The target is the DNA mismatch repair protein MutS from Acidobacteriota, possibly a single domain of it.

Target sequence: MTASEDDDFDPNDPFPDPVEIEITDVFDLHTIPPRQVKAVVEEYLLEARARGFTSVRIIHGKGIGVQRDLVRSILARTSWVLSWTDAPPDAGGLGATIVHLDNTMD

Starting binder sequence: QLSISEQLEKNSKRYKKIGENFDKLLEKEGKEKIIEFFEKLFKYNKILVVLMKEELGIDPNEVIKSLKSGDFSIAKKFLNEAAELYISNQ

The predicted pose of the binder on its target:
Amino acid sequence: MTASEDDDFDPNDPFPDPVEIEITDVFDLHTIPPRQVKAVVEEYLLEARARGFTSVRIIHGKGIGVQRDLVRSILARTSWVLSWTDAPPDAGGLGATIVHLDNTMD
Amino acid sequence: QLSISEQLEKNSKRYKKIGENFDKLLEKEGKEKIIEFFEKLFKYNKILVVLMKEELGIDPNEVIKSLKSGDFSIAKKFLNEAAELYISNQ
């Protein structure tokens, strides 16, 4: 009587490979705990650069600017980040930062 | 087309279900297949790995080392906690 409870696990199916996270040119931070934002943003930028993106949008929210300032402090310390701007209104405005990456190096 | 956050949540739930069935998978597939799974997981899910390391102190190299020594407790914790981390932060 446990077949319906175990239908997501099939002992005749091979052990499934992990699914690769598709890295896109947009990262929304709203689900990331504030104390982890530094490490997660640093890793996202590396992954985006490795995939050849030259421009990405990081969505941090408007608030009083704490996350925006944290993100921008990371960008200022990242040697292969060329520049950043506020997002245009239709892409998040003050709640998002457009980041331009130098991906000419491995 | 899922956002990175949606993919993280979906993958974390998938890995939790694998963790709930870990002993059956270990018995059926063997230790070496489990090690291969975690090597691929850490390669393919680097943002999740960073989240788990920062939140729980779980180092991917220590997970692999413990599995090779026959200690499955850290790997089980990784799989079971991934969805809890994500759920608790929504």

All structures and effects described here are a structural model's predictions, plausible but never verified by measurement.

## Candidate 1: N45Q

From what the model says, N45Q likely diminished binding. The binder's N45, in the loop between helices 2 and 3, had hydrogen-bonded to the backbone of target V19 and rested against target I21. Glutamine carries the same amide one carbon farther out, which may have spoiled that geometry, but the variant gave no reliable pose to inspect. The starting design was kept.

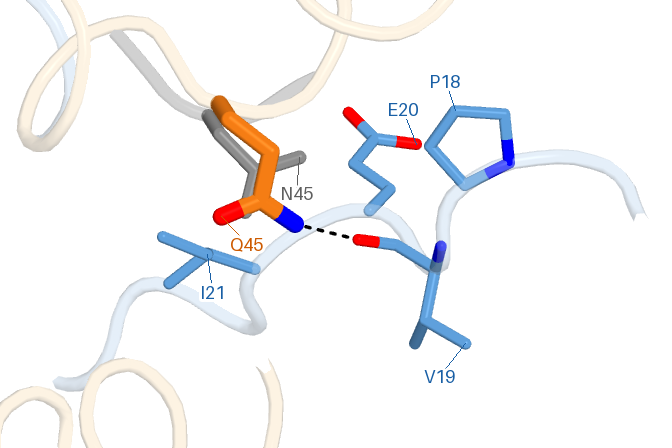
N45Q near target P18, V19, E20 and I21, with the old side chain in gray, the new one in orange and the target's residues in blue. These views use one predicted model apiece and draw its polar contacts as dashes; only those that persist from model to model count as bonds in the text.

## Candidate 2: F37I and K40P

Binding-wise, the variant with F37I and K40P was predicted to be severely impaired. On binder helix 2, F37 had lain against target F15 and P18, while K40 formed a salt bridge with target D17 and touched P18. The model could not place the variant with confidence. Isoleucine lacks the flat ring, and proline both removes the charge and disrupts helices, so either could have been responsible. Neither was kept.

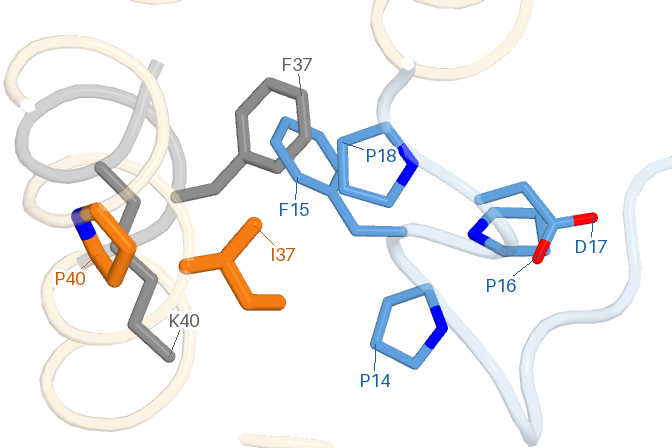
F37I and K40P beside target F15, D17 and P18.

## Candidate 3: S5T, I18E and V50A

After S5T, I18E and V50A, the binder showed a predicted gain in affinity over the starting design. On helix 1, S5 had hydrogen-bonded to target T31 and the backbone of D28; T5, with its extra methyl group, leaned on target I32 instead. Binder E18 touched target F15 as isoleucine had. On helix 3, the smaller A50 still met target E43 but no longer reached A39 or V40. The gain could not be assigned to any one substitution, and all three were carried forward in the best design so far.

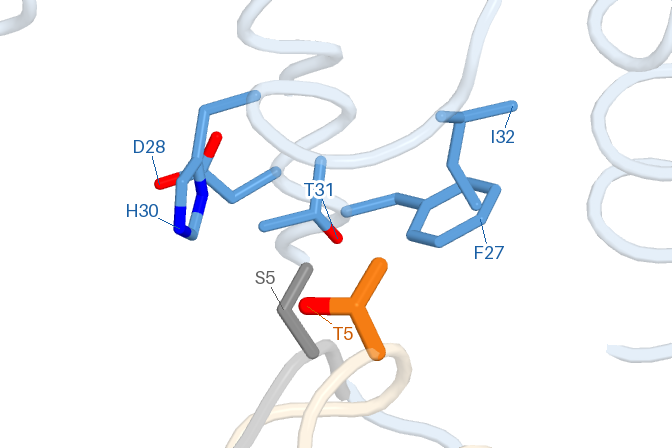
S5T beside target D28, T31 and I32.

## Candidate 4: R14Y, Y44V and E55L

The model suggested that R14Y, Y44V and E55L together weakened binding. On binder helix 1, Y14 preserved arginine's hydrogen bonds to the backbone of target P16 and D17. On helix 3, L55 settled against target Q36, which glutamate had only grazed. At the end of helix 2, V44 still touched target E20 but lost the backbone-to-backbone hydrogen bond with I21. That loss may have mattered, although binder I4 also slipped away from target I23 and Y44. The set was discarded.

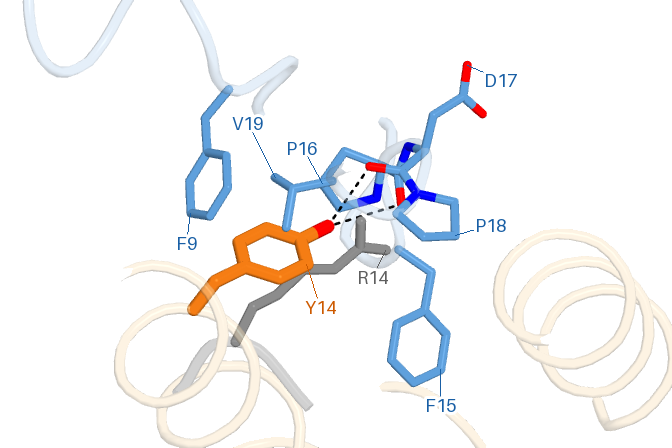
R14Y beside target P16, D17 and P18.

## Candidate 5: Y44V and I47T

In modelled binding, the variant with Y44V and I47T was badly impaired, and no dependable pose emerged. The binder's I47, early in helix 3, had nestled against target V40, E43 and Y44, all on a helix. Threonine is smaller and more polar, a poor match for a largely hydrophobic contact. Since Y44V had allowed a pose in candidate 4, I47T was the stronger suspect, though it was not tested alone. Both were dropped.

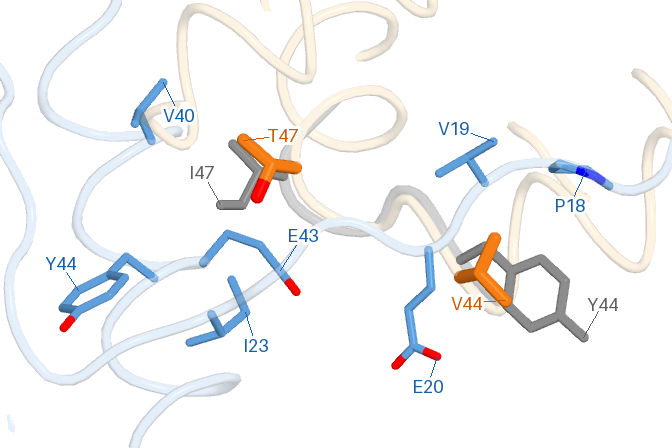
Y44V and I47T near target E20, V40, E43 and Y44.

## Candidate 6: K10N

With K10N, the binder's expected affinity was about level with the best design so far. Neither lysine nor asparagine at this helix 1 position made a lasting contact with the target, which probably explains the indifference. Binder T5 exchanged its contact with target I32 for a hydrogen bond to the backbone of D28, to no evident effect. K10 stayed.

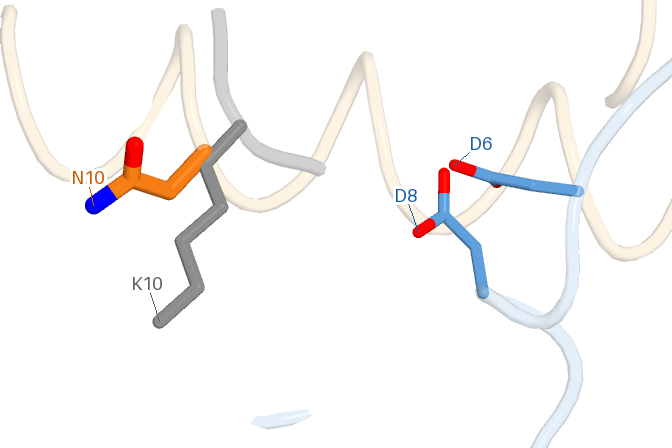
K10N near target D6 and D8.

## Candidate 7: E18I and Y86F

According to the model, E18I with Y86F likely had little effect on binding. Restoring isoleucine at binder position 18 preserved the contact with target F15, suggesting that the carbon portion of either side chain could serve. Near the binder's C-terminus, Y86 had only brushed target I32, and F86 made no persistent contact. Neither substitution was adopted.

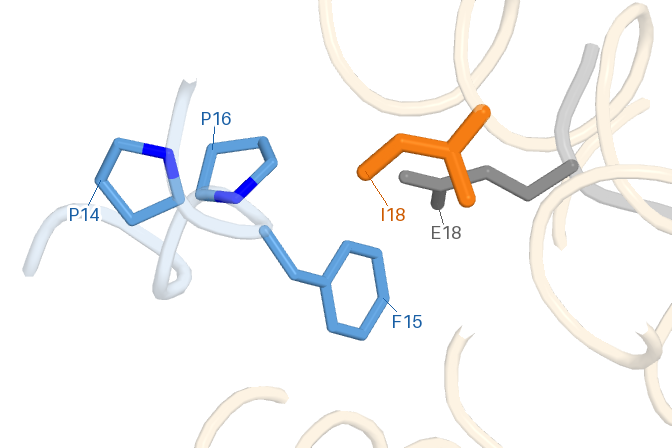
E18I beside target P14, F15 and P16.

## Candidate 8: T5A, Y44K and I47N

The variant with T5A, Y44K and I47N was predicted to bind far more weakly, and its pose was uncertain. Binder T5 had touched target I32, binder Y44 had lain along target E20 and I21, and binder I47 had sat against the target helix around V40. As in candidate 5, a polar residue at position 47 accompanied the collapse, but the other substitutions could have contributed. None was retained.

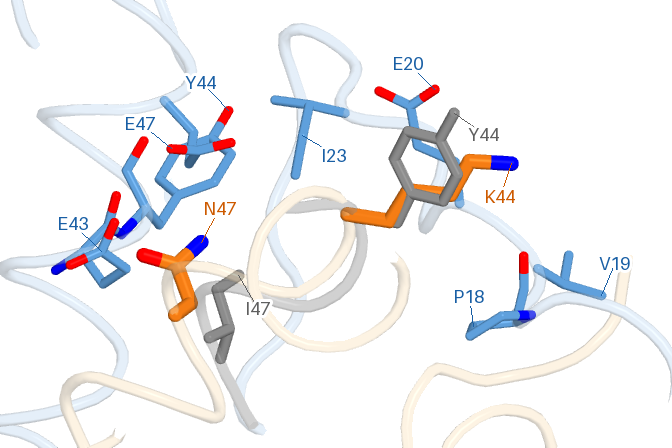
I47N and Y44K, with the variant laid onto the earlier design's pose, near target E20, E43 and Y44.

## Candidate 9: I4W, Y44R and N45L

After I4W, Y44R and N45L, predicted affinity roughly matched the best design so far. Near the start of binder helix 1, I4 had contacted target I23, F27 and Y44. The larger W4 kept F27, reached I32 and V40 instead of the others, and hydrogen-bonded to the backbone of D28. Binder R44 hydrogen-bonded to the backbone of target P18 in place of the bond to I21. Binder L45 gave up the bond to target V19 and lay against P18, E20 and I21. New contacts apparently balanced lost ones, and the set was not taken up.

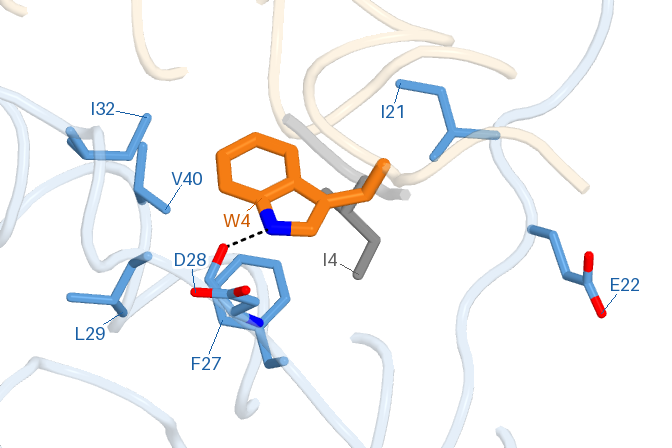
I4W among target F27, D28, I32 and V40.

## Candidate 10: N45D, I47N and E55R

From what the model says, N45D, I47N and E55R likely diminished binding sharply, leaving no trustworthy pose. Binder N45 had hydrogen-bonded to the backbone of target V19, and aspartate cannot normally act as a donor. Binder position 47 again lost its hydrophobic side chain, while R55 put a positive charge where glutamate had been close to target R35. Any of these could have hurt, and all were discarded.

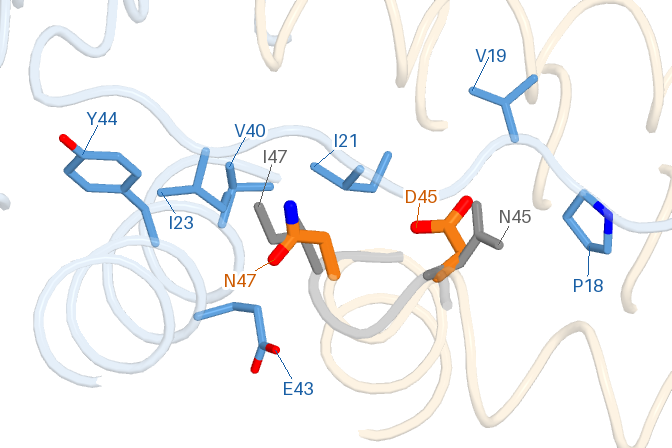
I47N and N45D near target V19, I21, V40 and Y44.

## Candidate 11: Q7Y, L41M and L51F

Binding-wise, the variant with Q7Y, L41M and L51F was computed to be greatly impaired. On binder helix 1, Y7 kept glutamine's contact with target I21 but lost E22, including the hydrogen bond to its backbone. Binder M41 still touched target P18, and binder F51 still touched target Q36 and V40. The pose shifted, however, and binder I4 left target I23 and Y44. The bulkier rings may have pushed the binder out of register. The set was rejected.

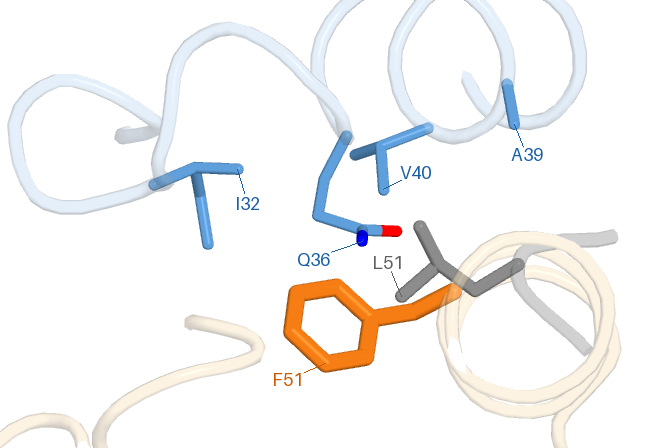
L51F beside target I32, Q36, A39 and V40.

## Candidate 12: F37M

After F37M, the binder showed a large predicted loss in affinity relative to the best design so far, and the model found no convincing pose. Methionine is hydrophobic but flexible, and presumably could not reproduce the flat surface that binder F37 offered target F15 and P18. This lone substitution also suggested that losing F37 could have been enough to undo candidate 2. F37 stayed.

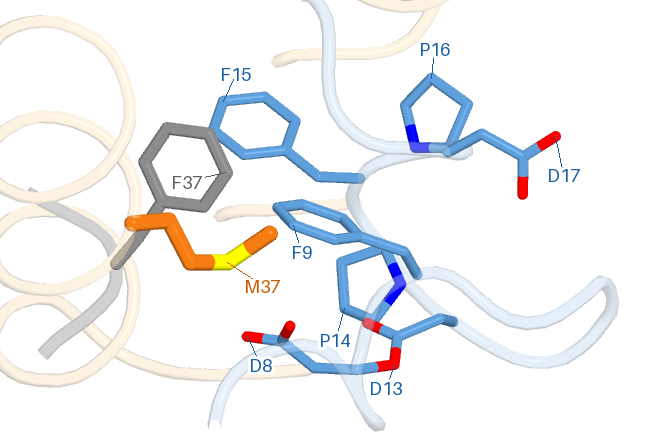
F37M near target P14, F15 and P16.

## Candidate 13: Q90E

The model indicated that Q90E likely left binding much as it was. The binder's last residue had scarcely reached target T31, and glutamate made no stable contact at all. Binder N89 lost touch with target P33, and binder K33 with target F15, at no apparent cost. Q90 was retained.

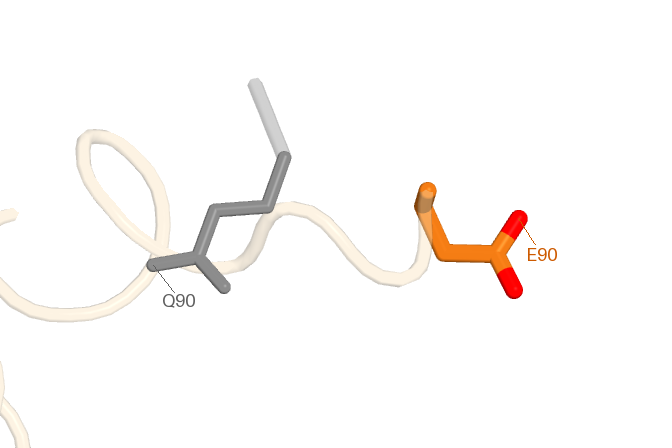
Q90E, with the old binder laid onto the new pose and no target residue close enough to be drawn.

## Candidate 14: R14M, K40R and L51F

In predicted binding, the variant with R14M, K40R and L51F was heavily impaired. Binder M14 touched target P18 but could not make arginine's hydrogen bonds to the backbone of P16 and D17. Binder R40 preserved the salt bridge with target D17, and binder F51 kept leucine's partners, target Q36 and V40. L51F had now appeared in two large losses, hinting at crowding, though it was never isolated and the lost hydrogen bonds could also have counted. Nothing was carried forward.

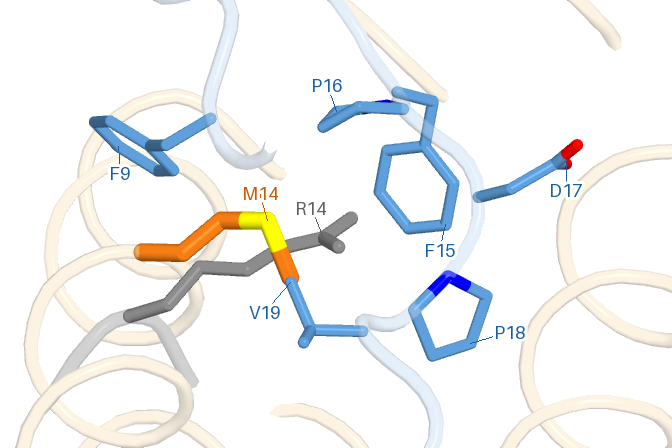
R14M beside target P16, D17 and P18.

## Candidate 15: K17R and N45Q

After K17R and N45Q, the binder was expected to have higher affinity than the best design so far. On helix 1, K17 had just grazed target F9, and R17 had no consistent partner. Binder Q45 kept the hydrogen bond to the backbone of target V19 but lost contact with I21. Nearby, binder Y15 gained a bond to that backbone as N11 lost one, and binder R14 moved from target P16 to V19.

N45Q had hurt in candidate 1, so its effect seemed to depend on the surrounding sequence. Both substitutions entered the best design so far.

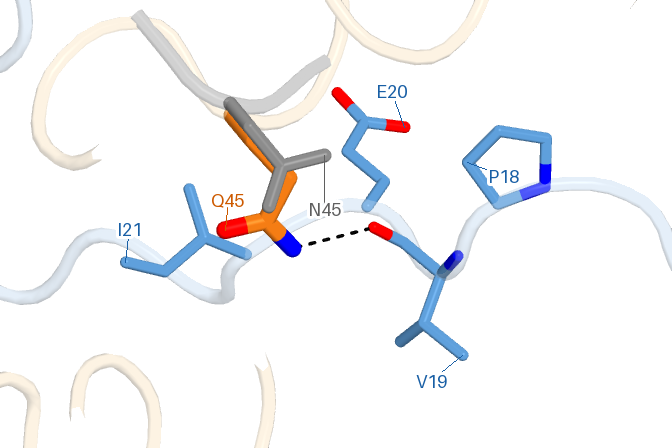
N45Q beside target P18, V19, E20 and I21.

## Candidate 16: R17K

By the model's account, the reversion R17K likely diminished binding. Binder K17 formed a salt bridge with target D8, where arginine had lacked a regular partner, so the local contacts did not explain the loss. Elsewhere, binder R14 left target V19 for the backbone of P16 and D17, and binder Y44 lost target P18. The comparison suggested that arginine had contributed to the previous gain, perhaps indirectly. R17 stayed.

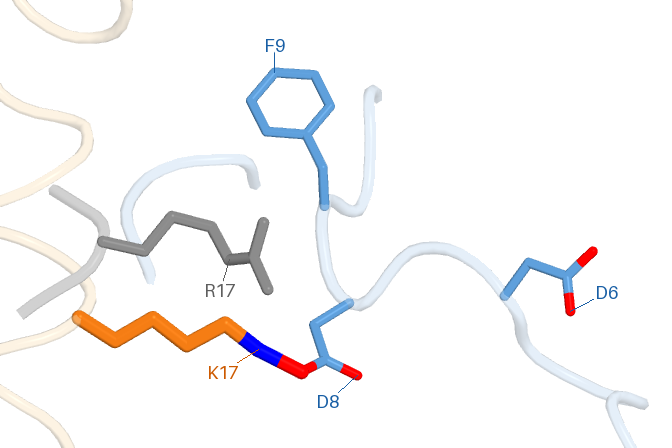
R17K near target D6, D8 and F9.

## Candidate 17: E54A

Binding-wise, the E54A variant was modelled as impaired. On binder helix 3, E54 had rested against target A39, which the short alanine hardly reached. With no salt bridge involved, the side chain's length may have mattered more than its charge. Binder R14 and Y15 also lost their contacts with target V19. E54 was kept.

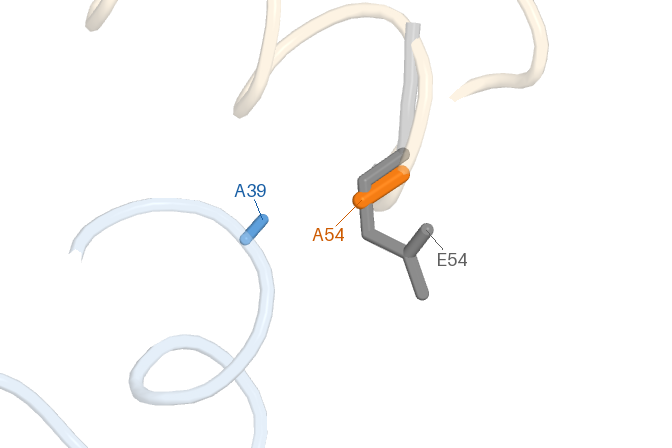
E54A beside target A39.

## Candidate 18: Y86D

After Y86D, the binder showed a computed gain in affinity over the best design so far. In the C-terminal loop, Y86 had made only glancing contact with target Q36, whereas D86 hydrogen-bonded to it through the binder's backbone. Binder N89 also gained a backbone-to-backbone hydrogen bond with target T31. Since phenylalanine here had accompanied little change, replacing the ring with a small polar side chain may have let the tail settle closer. Y86D was carried forward.

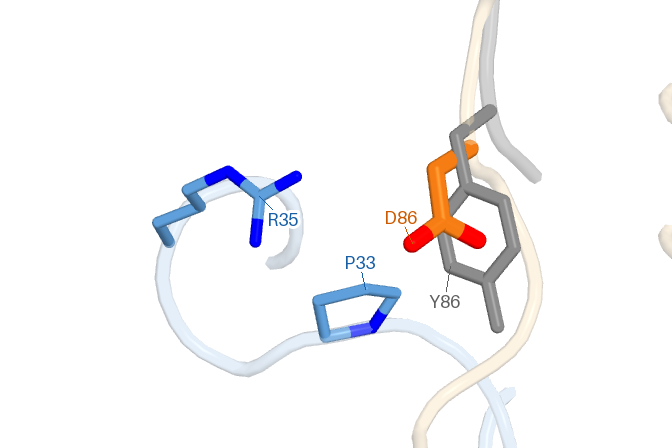
Y86D near target P33 and R35.

## Candidate 19: F37Y

From what the model says, F37Y likely diminished binding greatly. Binder Y37 still lay against target F15 and P18, but binder Y15 lost target P18, R14 lost V19 and T5 lost I32. These changes did not clearly account for so large a drop; the added hydroxyl may have been awkward to accommodate in a nonpolar site. With isoleucine and methionine also faring poorly, the position seemed to need phenylalanine's exact shape and character. F37 stayed.

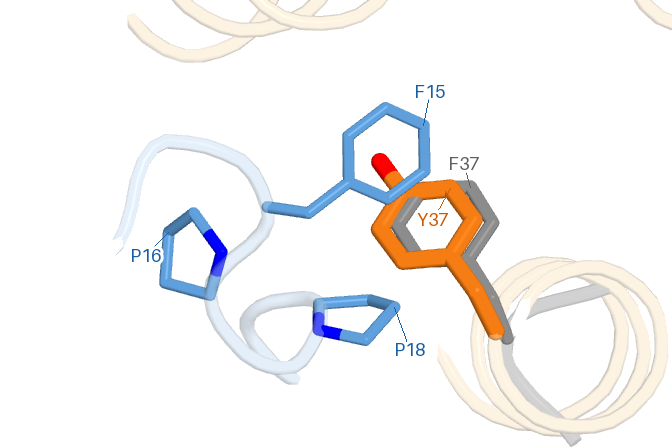
F37Y beside target F15, P16 and P18.

## The final design

The best design overall was candidate 18, which carried S5T, K17R, I18E, N45Q, V50A and Y86D. It was predicted to bind far better than the starting design, with a confidently modelled interface.

Final binder sequence: QLSITEQLEKNSKRYKREGENFDKLLEKEGKEKIIEFFEKLFKYQKILVALMKEELGIDPNEVIKSLKSGDFSIAKKFLNEAAELDISNQ

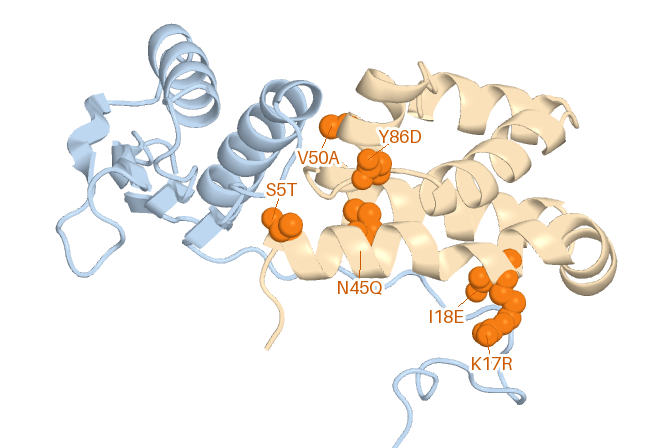
The whole final complex, with the target in pale blue, the binder in pale orange and the side chains that differ from the start as orange spheres.

## What this target wants

The predictions favored a binder that covered the target's loop from F15 to I23 with nonpolar surface and hydrogen-bonded to its backbone. Phenylalanine at binder position 37, against target F15 and P18, was the clearest requirement. Around it, a positive side chain at 40 paired with target D17, while binder Q7, Y15, Y44 and Q45 bonded to the target's backbone from V19 to E22. Positions 44 and 45 could accept other residues in a suitable combination.

Against the target helix from R35 to E47, the model favored hydrophobic I47 and L51, with a side chain at 54 long enough to reach target A39. Binder I4 supplied a further hydrophobic anchor at target F27. Arginine at 17 and aspartate at 86 were also preferred, apparently for indirect reasons, while binder positions 10, 18 and 90 seemed tolerant.

The predictions argued against replacing F37, even with tyrosine, or trimming E54 to alanine. Polar residues at 47, phenylalanine at 51 and proline within helix 2 also looked best avoided, although these were seen only alongside other substitutions.